The target is an allene oxide cyclase barrel-like domain-containing protein from Streptomyces.

Target sequence: MQQLTRFPVTTGSVSQGDQVVVRSVLTDEAGNTVGETHGTCTTTRGIIQPGDEEAEQCLVTYTLPGGQITVQGMYFNYLDQGPFDNAITGGTGEYKKARGWVHSDTIRTTPPVKRRFTIHLV

Starting antibody Fv, with the heavy chain (HC) and light chain (LC) each numbered sequentially: VH: EVQLVESGGGLVQPGGSLRLSCAASGFTFSDSSSHWVRQAPGKGLEWVASIYLEEDNKYYADSVKGRFTISADTSKNTAYLQMNSLRAEDTAVYYCARYKDPDDRGTNVAFAYWGQGTLVTVSS VL: DIQMTQSPSSLSASVGDRVTITCRASQSKYSFFAWYQQKPGKAPKLLIYSSNKLQSGVPSRFSGSRSGTDFTLTISSLQPEDFATYYCQQYNLVTYTNTFGQGTKVEIK

The predicted pose of the binder on its target:
Amino acid sequence: MQQLTRFPVTTGSVSQGDQVVVRSVLTDEAGNTVGETHGTCTTTRGIIQPGDEEAEQCLVTYTLPGGQITVQGMYFNYLDQGPFDNAITGGTGEYKKARGWVHSDTIRTTPPVKRRFTIHLV
Amino acid sequence: EVQLVESGGGLVQPGGSLRLSCAASGFTFSDSSSHWVRQAPGKGLEWVASIYLEEDNKYYADSVKGRFTISADTSKNTAYLQMNSLRAEDTAVYYCARYKDPDDRGTNVAFAYWGQGTLVTVSS
Amino acid sequence: DIQMTQSPSSLSASVGDRVTITCRASQSKYSFFAWYQQKPGKAPKLLIYSSNKLQSGVPSRFSGSRSGTDFTLTISSLQPEDFATYYCQQYNLVTYTNTFGQGTKVEIK
Repeated sequence: MQQLTRFPVTTGSVSQGDQVVVRSVLTDEAGNTVGETHGTCTTTRGIIQPGDEEAEQCLVTYTLPGGQITVQGMYFNYLDQGPFDNAITGGTGEYKKARGWVHSDTIRTTPPVKRRFTIHLV
Repeated sequence: EVQLVESGGGLVQPGGSLRLSCAASGFTFSDSSSHWVRQAPGKGLEWVASIYLEEDNKYYADSVKGRFTISADTSKNTAYLQMNSLRAEDTAVYYCARYKDPDDRGTNVAFAYWGQGTLVTVSS
Repeated sequence: DIQMTQSPSSLSASVGDRVTITCRASQSKYSFFAWYQQKPGKAPKLLIYSSNKLQSGVPSRFSGSRSGTDFTLTISSLQPEDFATYYCQQYNLVTYTNTFGQGTKVEIK
């Protein structure tokens, strides 16, 4: 389950500096709750004229039984919402030496919206 | 084969009520959503309401909020649109619609299945 | 609210012509786009989903594309059965709402 709150700089269009705060429940493939994500996204490329493509940067913390993993990168939320990778920037507890990336893919676009995250540790 | 059949349209006075039905076959109703789209005579398409059955979530266009209620009976494979406080501008052909089957990335948010529509006329 | 502005509202063309119809959205974030064909007295028919993917059973002369918030339906060589009204549609996965464009009527010249 994902919870989103938007903080637009201007009404009616996507603007540089717009913010979204997001919270998601993490489940395993059987549907058991295993943690949460907490994040913020800031629009870095807004729509100034027709045809422009918006972009946002996100900071996301994964709270898991063994500790936390922090992830940062660009989120591309246009249309196909194809898979993308974001860098693991650090962790706590079991993950205090974490390096790698998180692969994100949207697997359900209707309520409830679901994304699959694959954490790749090196 | 997916089939959608609307019923319940007719002539009603302003302020009146009607209940539309959409009988569905050819897919599992409990695992999907149901939608209503209307078209006023000589005008374009307007989305009206959606119900997502997994969470029983209901969503409405601003033009009908508070007056229309979407619902479903999964045992009958039937969705309903209860229309109250009808106005002249609600005059339209009402279509029920359903999303396409998901593609290889799980995307299904386009209306691939449509009924033939039922006419609602709101007139004195 | 997301606005969809479809253009042109109508056009006249001959069989064999290349036809282009455009929709502009106020934003493309968290959105999916589709194109529909509708003939008089009939229900709409899905042509294109996810902006550029062809629905099963739709002729390959139909194609869709995206550039930012601009969405384009192209008919590469217009056929007699293509004289119809075309609609774009946006689904927003944050609000779970749908918005259709105003429609484009394609008429015989």

All structures and binding effects here are predictions from modeled interfaces, not measurements.

Carrying HC R105P in CDR-H3, the binder is predicted to bind about like the starting design, which remains the current lead. The arginine forms a salt bridge with target D105, whereas proline only grazes target T109. LC T69 also loses its packing against target I47. Since a charge pair can go at no apparent cost, it probably contributes little, as is common for salt bridges exposed to water.

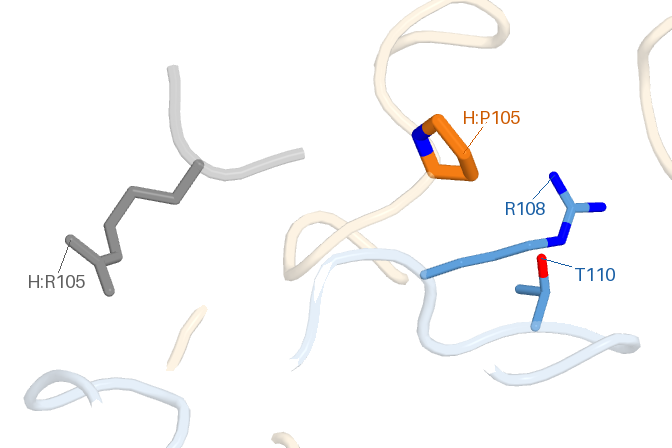
HC R105P near target R108 and T110, with the old binder laid onto the new pose; in the close-ups the old side chain is gray, the new one orange and target residues blue. Only one of the repeated predictions is pictured each time, with dashes for its possible hydrogen bonds; a bond that most other predictions lack is treated as absent in the text.

Modeling suggests that, upon HC Y52E in CDR-H2, the binder loses affinity for the target. The tyrosine lies against T110 and P111 in a target loop. With glutamate, the model cannot place the binder reliably, so there are no new contacts to interpret. A plausible reason is that proline pairs well with an aromatic face and offers nothing to a carboxylate. Y52 stays.

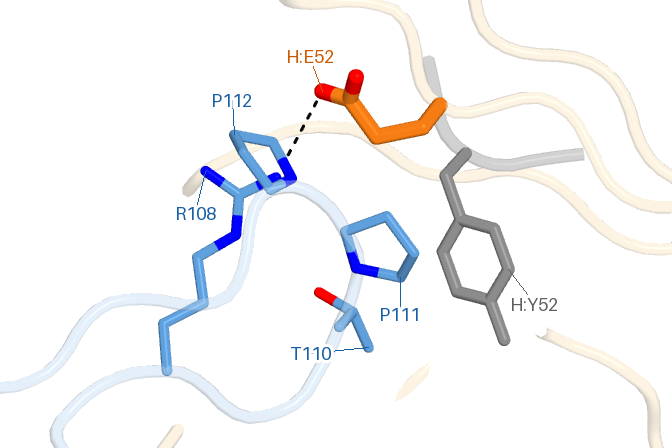
HC Y52E with target R108, T110, P111 and P112.

Here's the takeaway for LC F32S in CDR-L1: predicted binding improves. The phenylalanine packs on target L79 and T109. Serine keeps the L79 contact and adds a hydrogen bond to target D80. Its neighbors engage D80 too, LC F33 and S51 through backbone hydrogen bonds and LC S50 through packing, while LC Y30 loses its hydrogen bond to target E56. The small hydroxyl side chain seems to let this acidic loop residue settle closer to the light chain. This variant becomes the current lead.

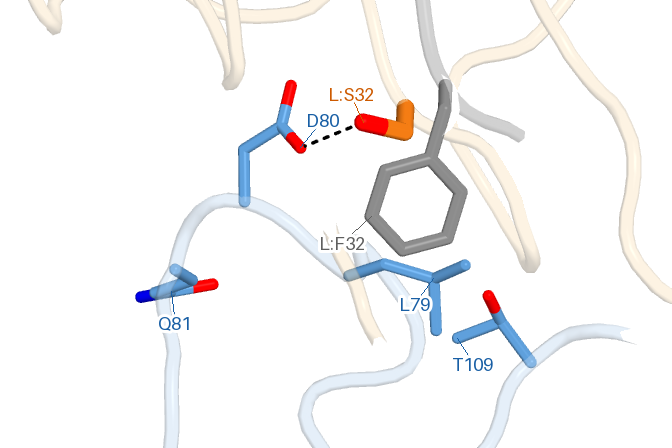
LC F32S with target L79, D80, Q81 and T109.

By the model's reckoning, the LC S32W variant is a weaker binder than the current lead. Tryptophan behaves much like the original phenylalanine, packing on target L79 and T109 without the hydrogen bond to D80. The bond from LC Y30 to target E56 returns, and LC L93 and V94 gain some packing, but LC Y30 lets go of target N77 and LC S28 of target Y78. Both aromatics now trail serine, suggesting that in this pose a small polar group is worth more than extra bulk. S32 is kept.

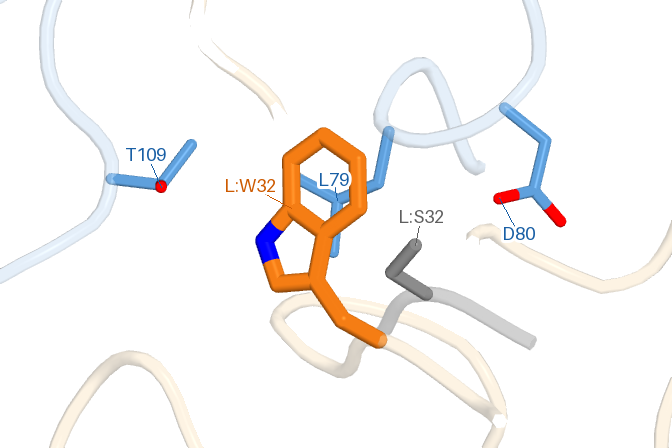
LC S32W with target L79, D80 and T109.

Carrying HC Y99S in CDR-H3, the binder is expected to bind worse than the current lead. The tyrosine packs on target T110, and serine makes no lasting contact with the target. Both have a hydroxyl, so the loss probably reflects the missing ring, which supplies the reach and surface to meet the threonine. Y99 stays.

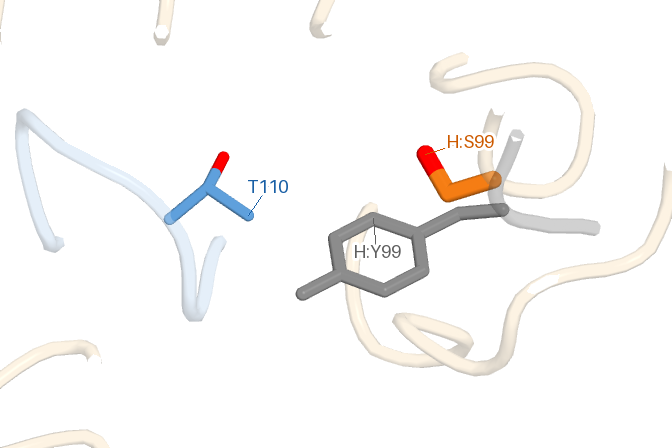
HC Y99S with target T110.

Modeling suggests that, upon HC G106S in CDR-H3, the binder roughly retains its affinity for the target. In the current lead, the glycine backbone hydrogen-bonds to target T109, including to its backbone. Serine has no persistent contact there. The contacts do not explain why losing these bonds costs so little. With no gain, the change is not carried forward.

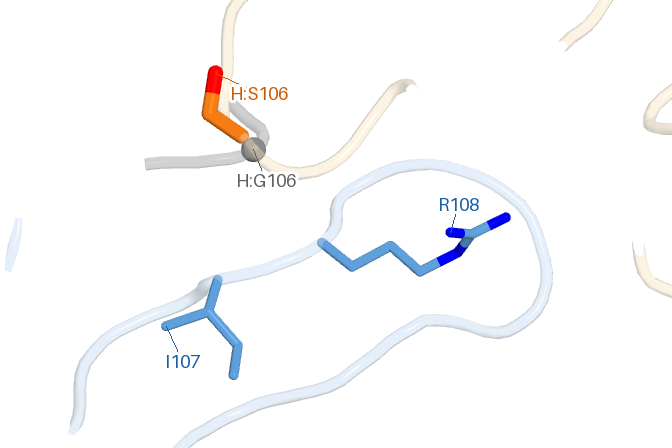
HC G106S with target I107 and R108.

Here's the takeaway for HC Y52M in CDR-H2: computed binding deteriorates. Methionine packs on the same target residues as tyrosine, T110 and P111. Elsewhere, LC L93 gains packing on target T109 and LC S28 loses it on target Y78. Taken with the glutamate variant, this suggests that being nonpolar is not enough at position 52: a flat, rigid ring may fit the proline better than a flexible chain does. The tyrosine is kept.

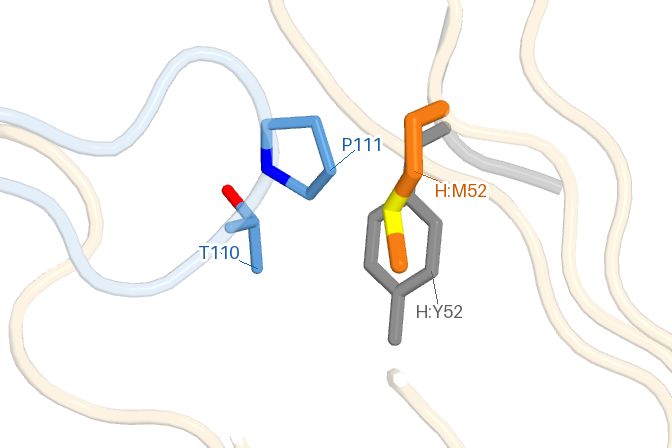
HC Y52M with target T110 and P111.

By the model's reckoning, the variant combining LC S51F in CDR-L2 and LC Y96D in CDR-L3 is a far weaker binder than the current lead. In the lead, S51 hydrogen-bonds to target Y78 and D80, and Y96 packs on target P111 and V113. The variant yields no trustworthy pose. Each change is a plausible mismatch, one putting a bulky nonpolar ring at a polar contact and the other a charge against a nonpolar patch. Their effects cannot be separated, and neither is kept.

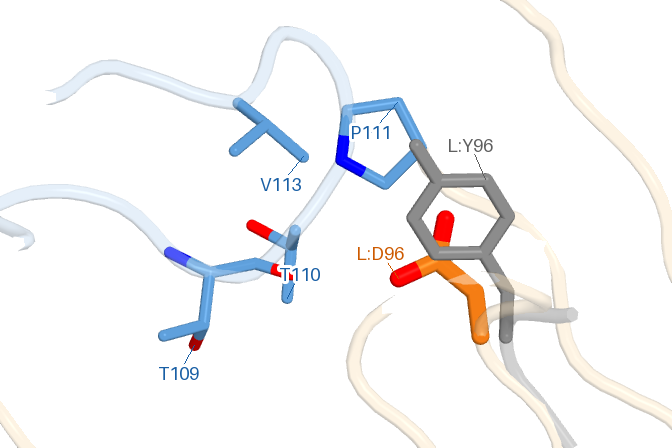
LC Y96D with target T109, T110, P111 and V113, the variant laid onto the earlier design's pose.

Carrying LC L93W and LC Y96F, both in CDR-L3, the binder is predicted to bind better than the current lead. Leucine at 93 packs on target L79 and V113, while tryptophan packs on T109 and V113. Phenylalanine at 96 keeps the tyrosine's contacts with target P111 and V113. LC Y30 regains its hydrogen bond to target E56, but LC S28 and S31 lose theirs to target E54 and L79, respectively. HC R105 also comes close to the like charges of target R108 and K114. Broader, more nonpolar cover over the target loop from T109 to V113 may outweigh these costs, though neither change can be credited alone. Both enter the current lead.

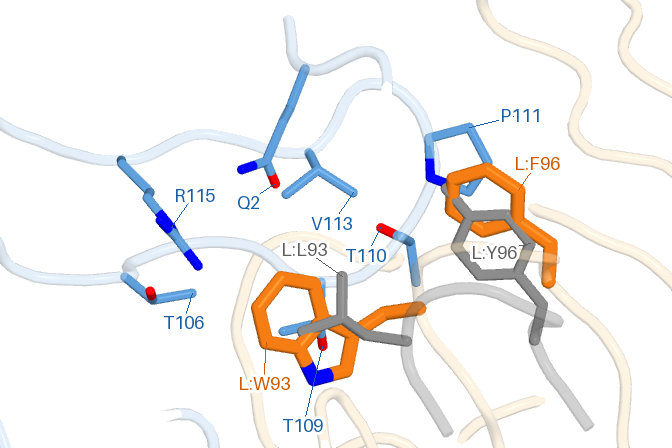
LC L93W and Y96F with target Q2, T106, T109, T110, P111, V113 and R115.

Modeling suggests that, upon LC K29L in CDR-L1 together with LC F96Y in CDR-L3, the binder loses a great deal of affinity. The lysine forms a salt bridge with target E56 and packs on E54 and N77. Leucine packs on target E54, N77 and Y78 and makes a backbone hydrogen bond to E54, but it cannot pair with a charge. The restored tyrosine at 96 touches target P111 and V113 as before. In CDR-H3, HC G106 loses its backbone pairing with target T109 and HC T107 its packing on target T106. Removing a positive charge from an acidic patch is a likely cause, but this variant does not isolate it. K29 and F96 stay.

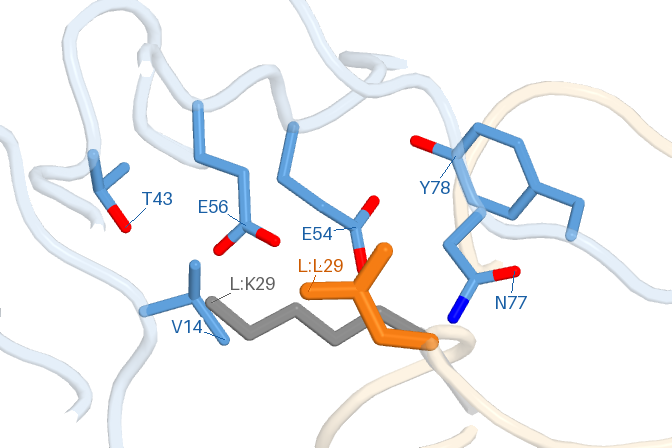
LC K29L with target V14, T43, E54, E56, N77 and Y78.

Here's the takeaway for LC N92D in CDR-L3: modeled binding improves. The asparagine has no consistent target contact, whereas aspartate forms a salt bridge with R6 on a target strand. LC V94 now packs on R6 as well, LC S26 packs on target G12, and LC K29 adds a salt bridge to target E54. In exchange, LC S28 leaves target Y78 and LC Y30 loses its backbone bond to target N77. The two side chains are almost the same shape, so the new negative charge is the likely source of the gain. This variant becomes the current lead.

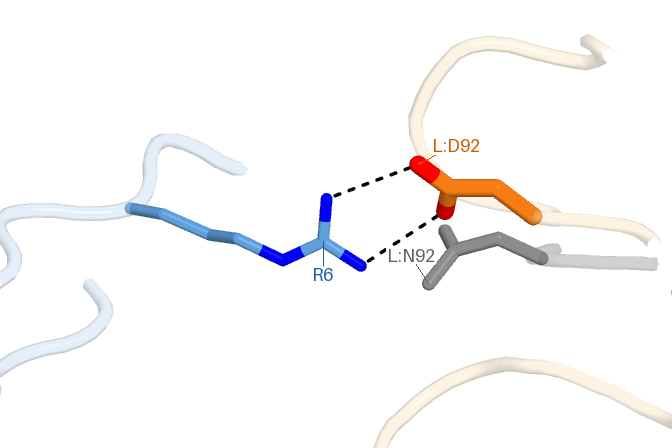
LC N92D with target R6.

By the model's reckoning, the LC Y91H variant, changed in CDR-L3, is a much weaker binder than the current lead. The tyrosine packs on target T109 and hydrogen-bonds to its backbone. Histidine holds no stable contact, and the binder shifts on the target. HC E54, N57 and R105 pick up contacts with target P112, P111 and Q81, respectively, while HC D104 loses its backbone hydrogen bond to target T110. Histidine is probably too short to reach where the tyrosine's hydroxyl sits. Y91 stays.

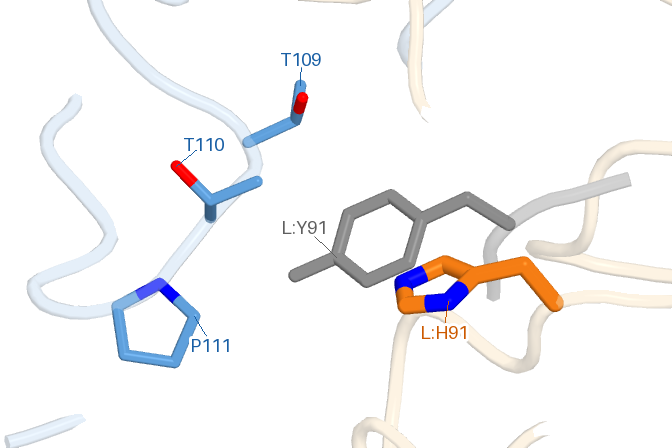
LC Y91H with target T109, T110 and P111.

Carrying LC Y91W at the same position, the binder is predicted to bind far worse than the current lead. Tryptophan packs on target T110 instead of T109 and makes no hydrogen bond to the T109 backbone. Again HC D104 loses its bond to target T110, and HC E54 and N57 gain packing on the target prolines. Both replacements also move HC R105 away from target R108 and K114, yet that relief does not rescue either. With a smaller and a larger ring both faring poorly, the site appears to need tyrosine's particular length and hydroxyl, and Y91 is kept.

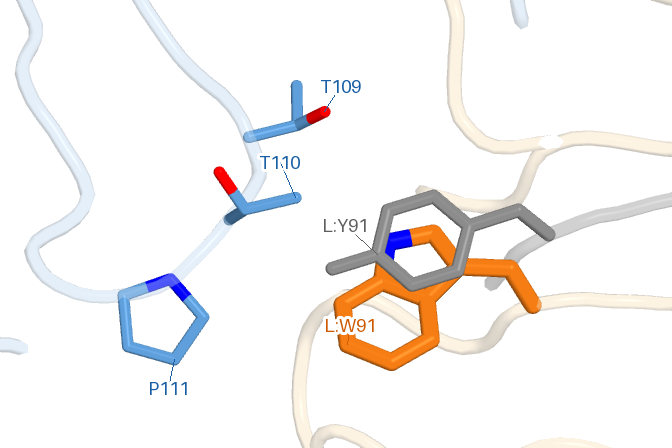
LC Y91W with target T109, T110 and P111.

Modeling suggests that, upon LC D92W in CDR-L3, the binder loses much of its affinity for the target. Tryptophan packs on target R6 but gives up the aspartate's salt bridge, and LC S26 loses its contact with target G12. New contacts from HC N57 to target P111 and from LC K29 to target E54 do not compensate. An aromatic ring can pair well with arginine, but here both tryptophan and asparagine trail aspartate, which points to charge as the feature that counts. D92 stays.

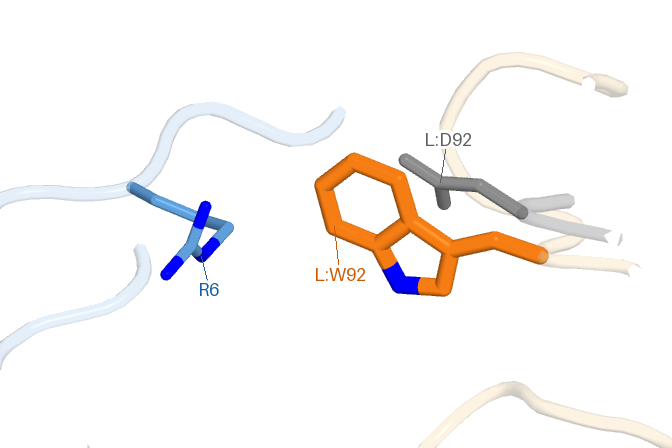
LC D92W with target R6.

The best design overall carries LC F32S, N92D, L93W and Y96F with an unchanged heavy chain. It is predicted to bind far better than the starting design, and its interface is modeled with confidence.

Final sequence: VH: EVQLVESGGGLVQPGGSLRLSCAASGFTFSDSSSHWVRQAPGKGLEWVASIYLEEDNKYYADSVKGRFTISADTSKNTAYLQMNSLRAEDTAVYYCARYKDPDDRGTNVAFAYWGQGTLVTVSS VL: DIQMTQSPSSLSASVGDRVTITCRASQSKYSSFAWYQQKPGKAPKLLIYSSNKLQSGVPSRFSGSRSGTDFTLTISSLQPEDFATYYCQQYDWVTFTNTFGQGTKVEIK

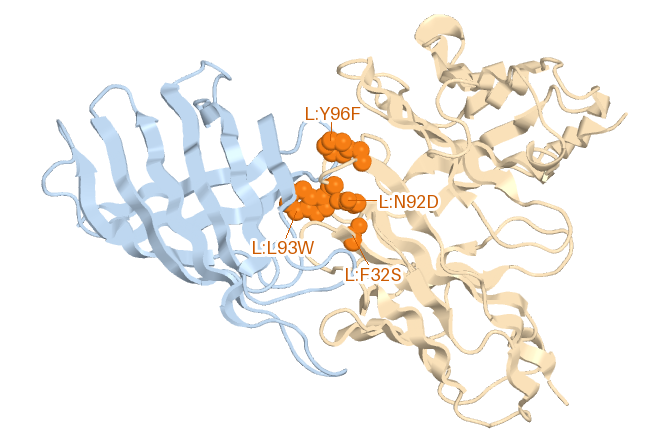
The whole final complex, with the target pale blue, the binder pale orange and side chains that differ from the start as orange spheres.

For this target, the predictions favor a binder that covers the loop from T109 to V113 with aromatic rings. HC Y52 and Y99 supply them at target T110 and P111, while LC W93 and F96, favored as a pair, cover T109, P111 and V113. LC Y91 appears especially hard to replace, probably because it both packs on target T109 and hydrogen-bonds to its backbone.

Beside that loop, the predictions favor complementary charges: aspartate at LC 92 for target R6 and, less certainly, lysine at LC 29 for target E54 and E56. At LC 32, serine is preferred to a large aromatic, although its bond to target D80 is no longer seen in the final model. HC 105 and 106 tolerated the changes tried, in earlier leads.

The changes to avoid, by these predictions, are trading the rings on the loop for small, flexible or acidic side chains, swapping LC Y91 for histidine or tryptophan, and replacing the charge partners at LC 92 and probably LC 29 with nonpolar bulk.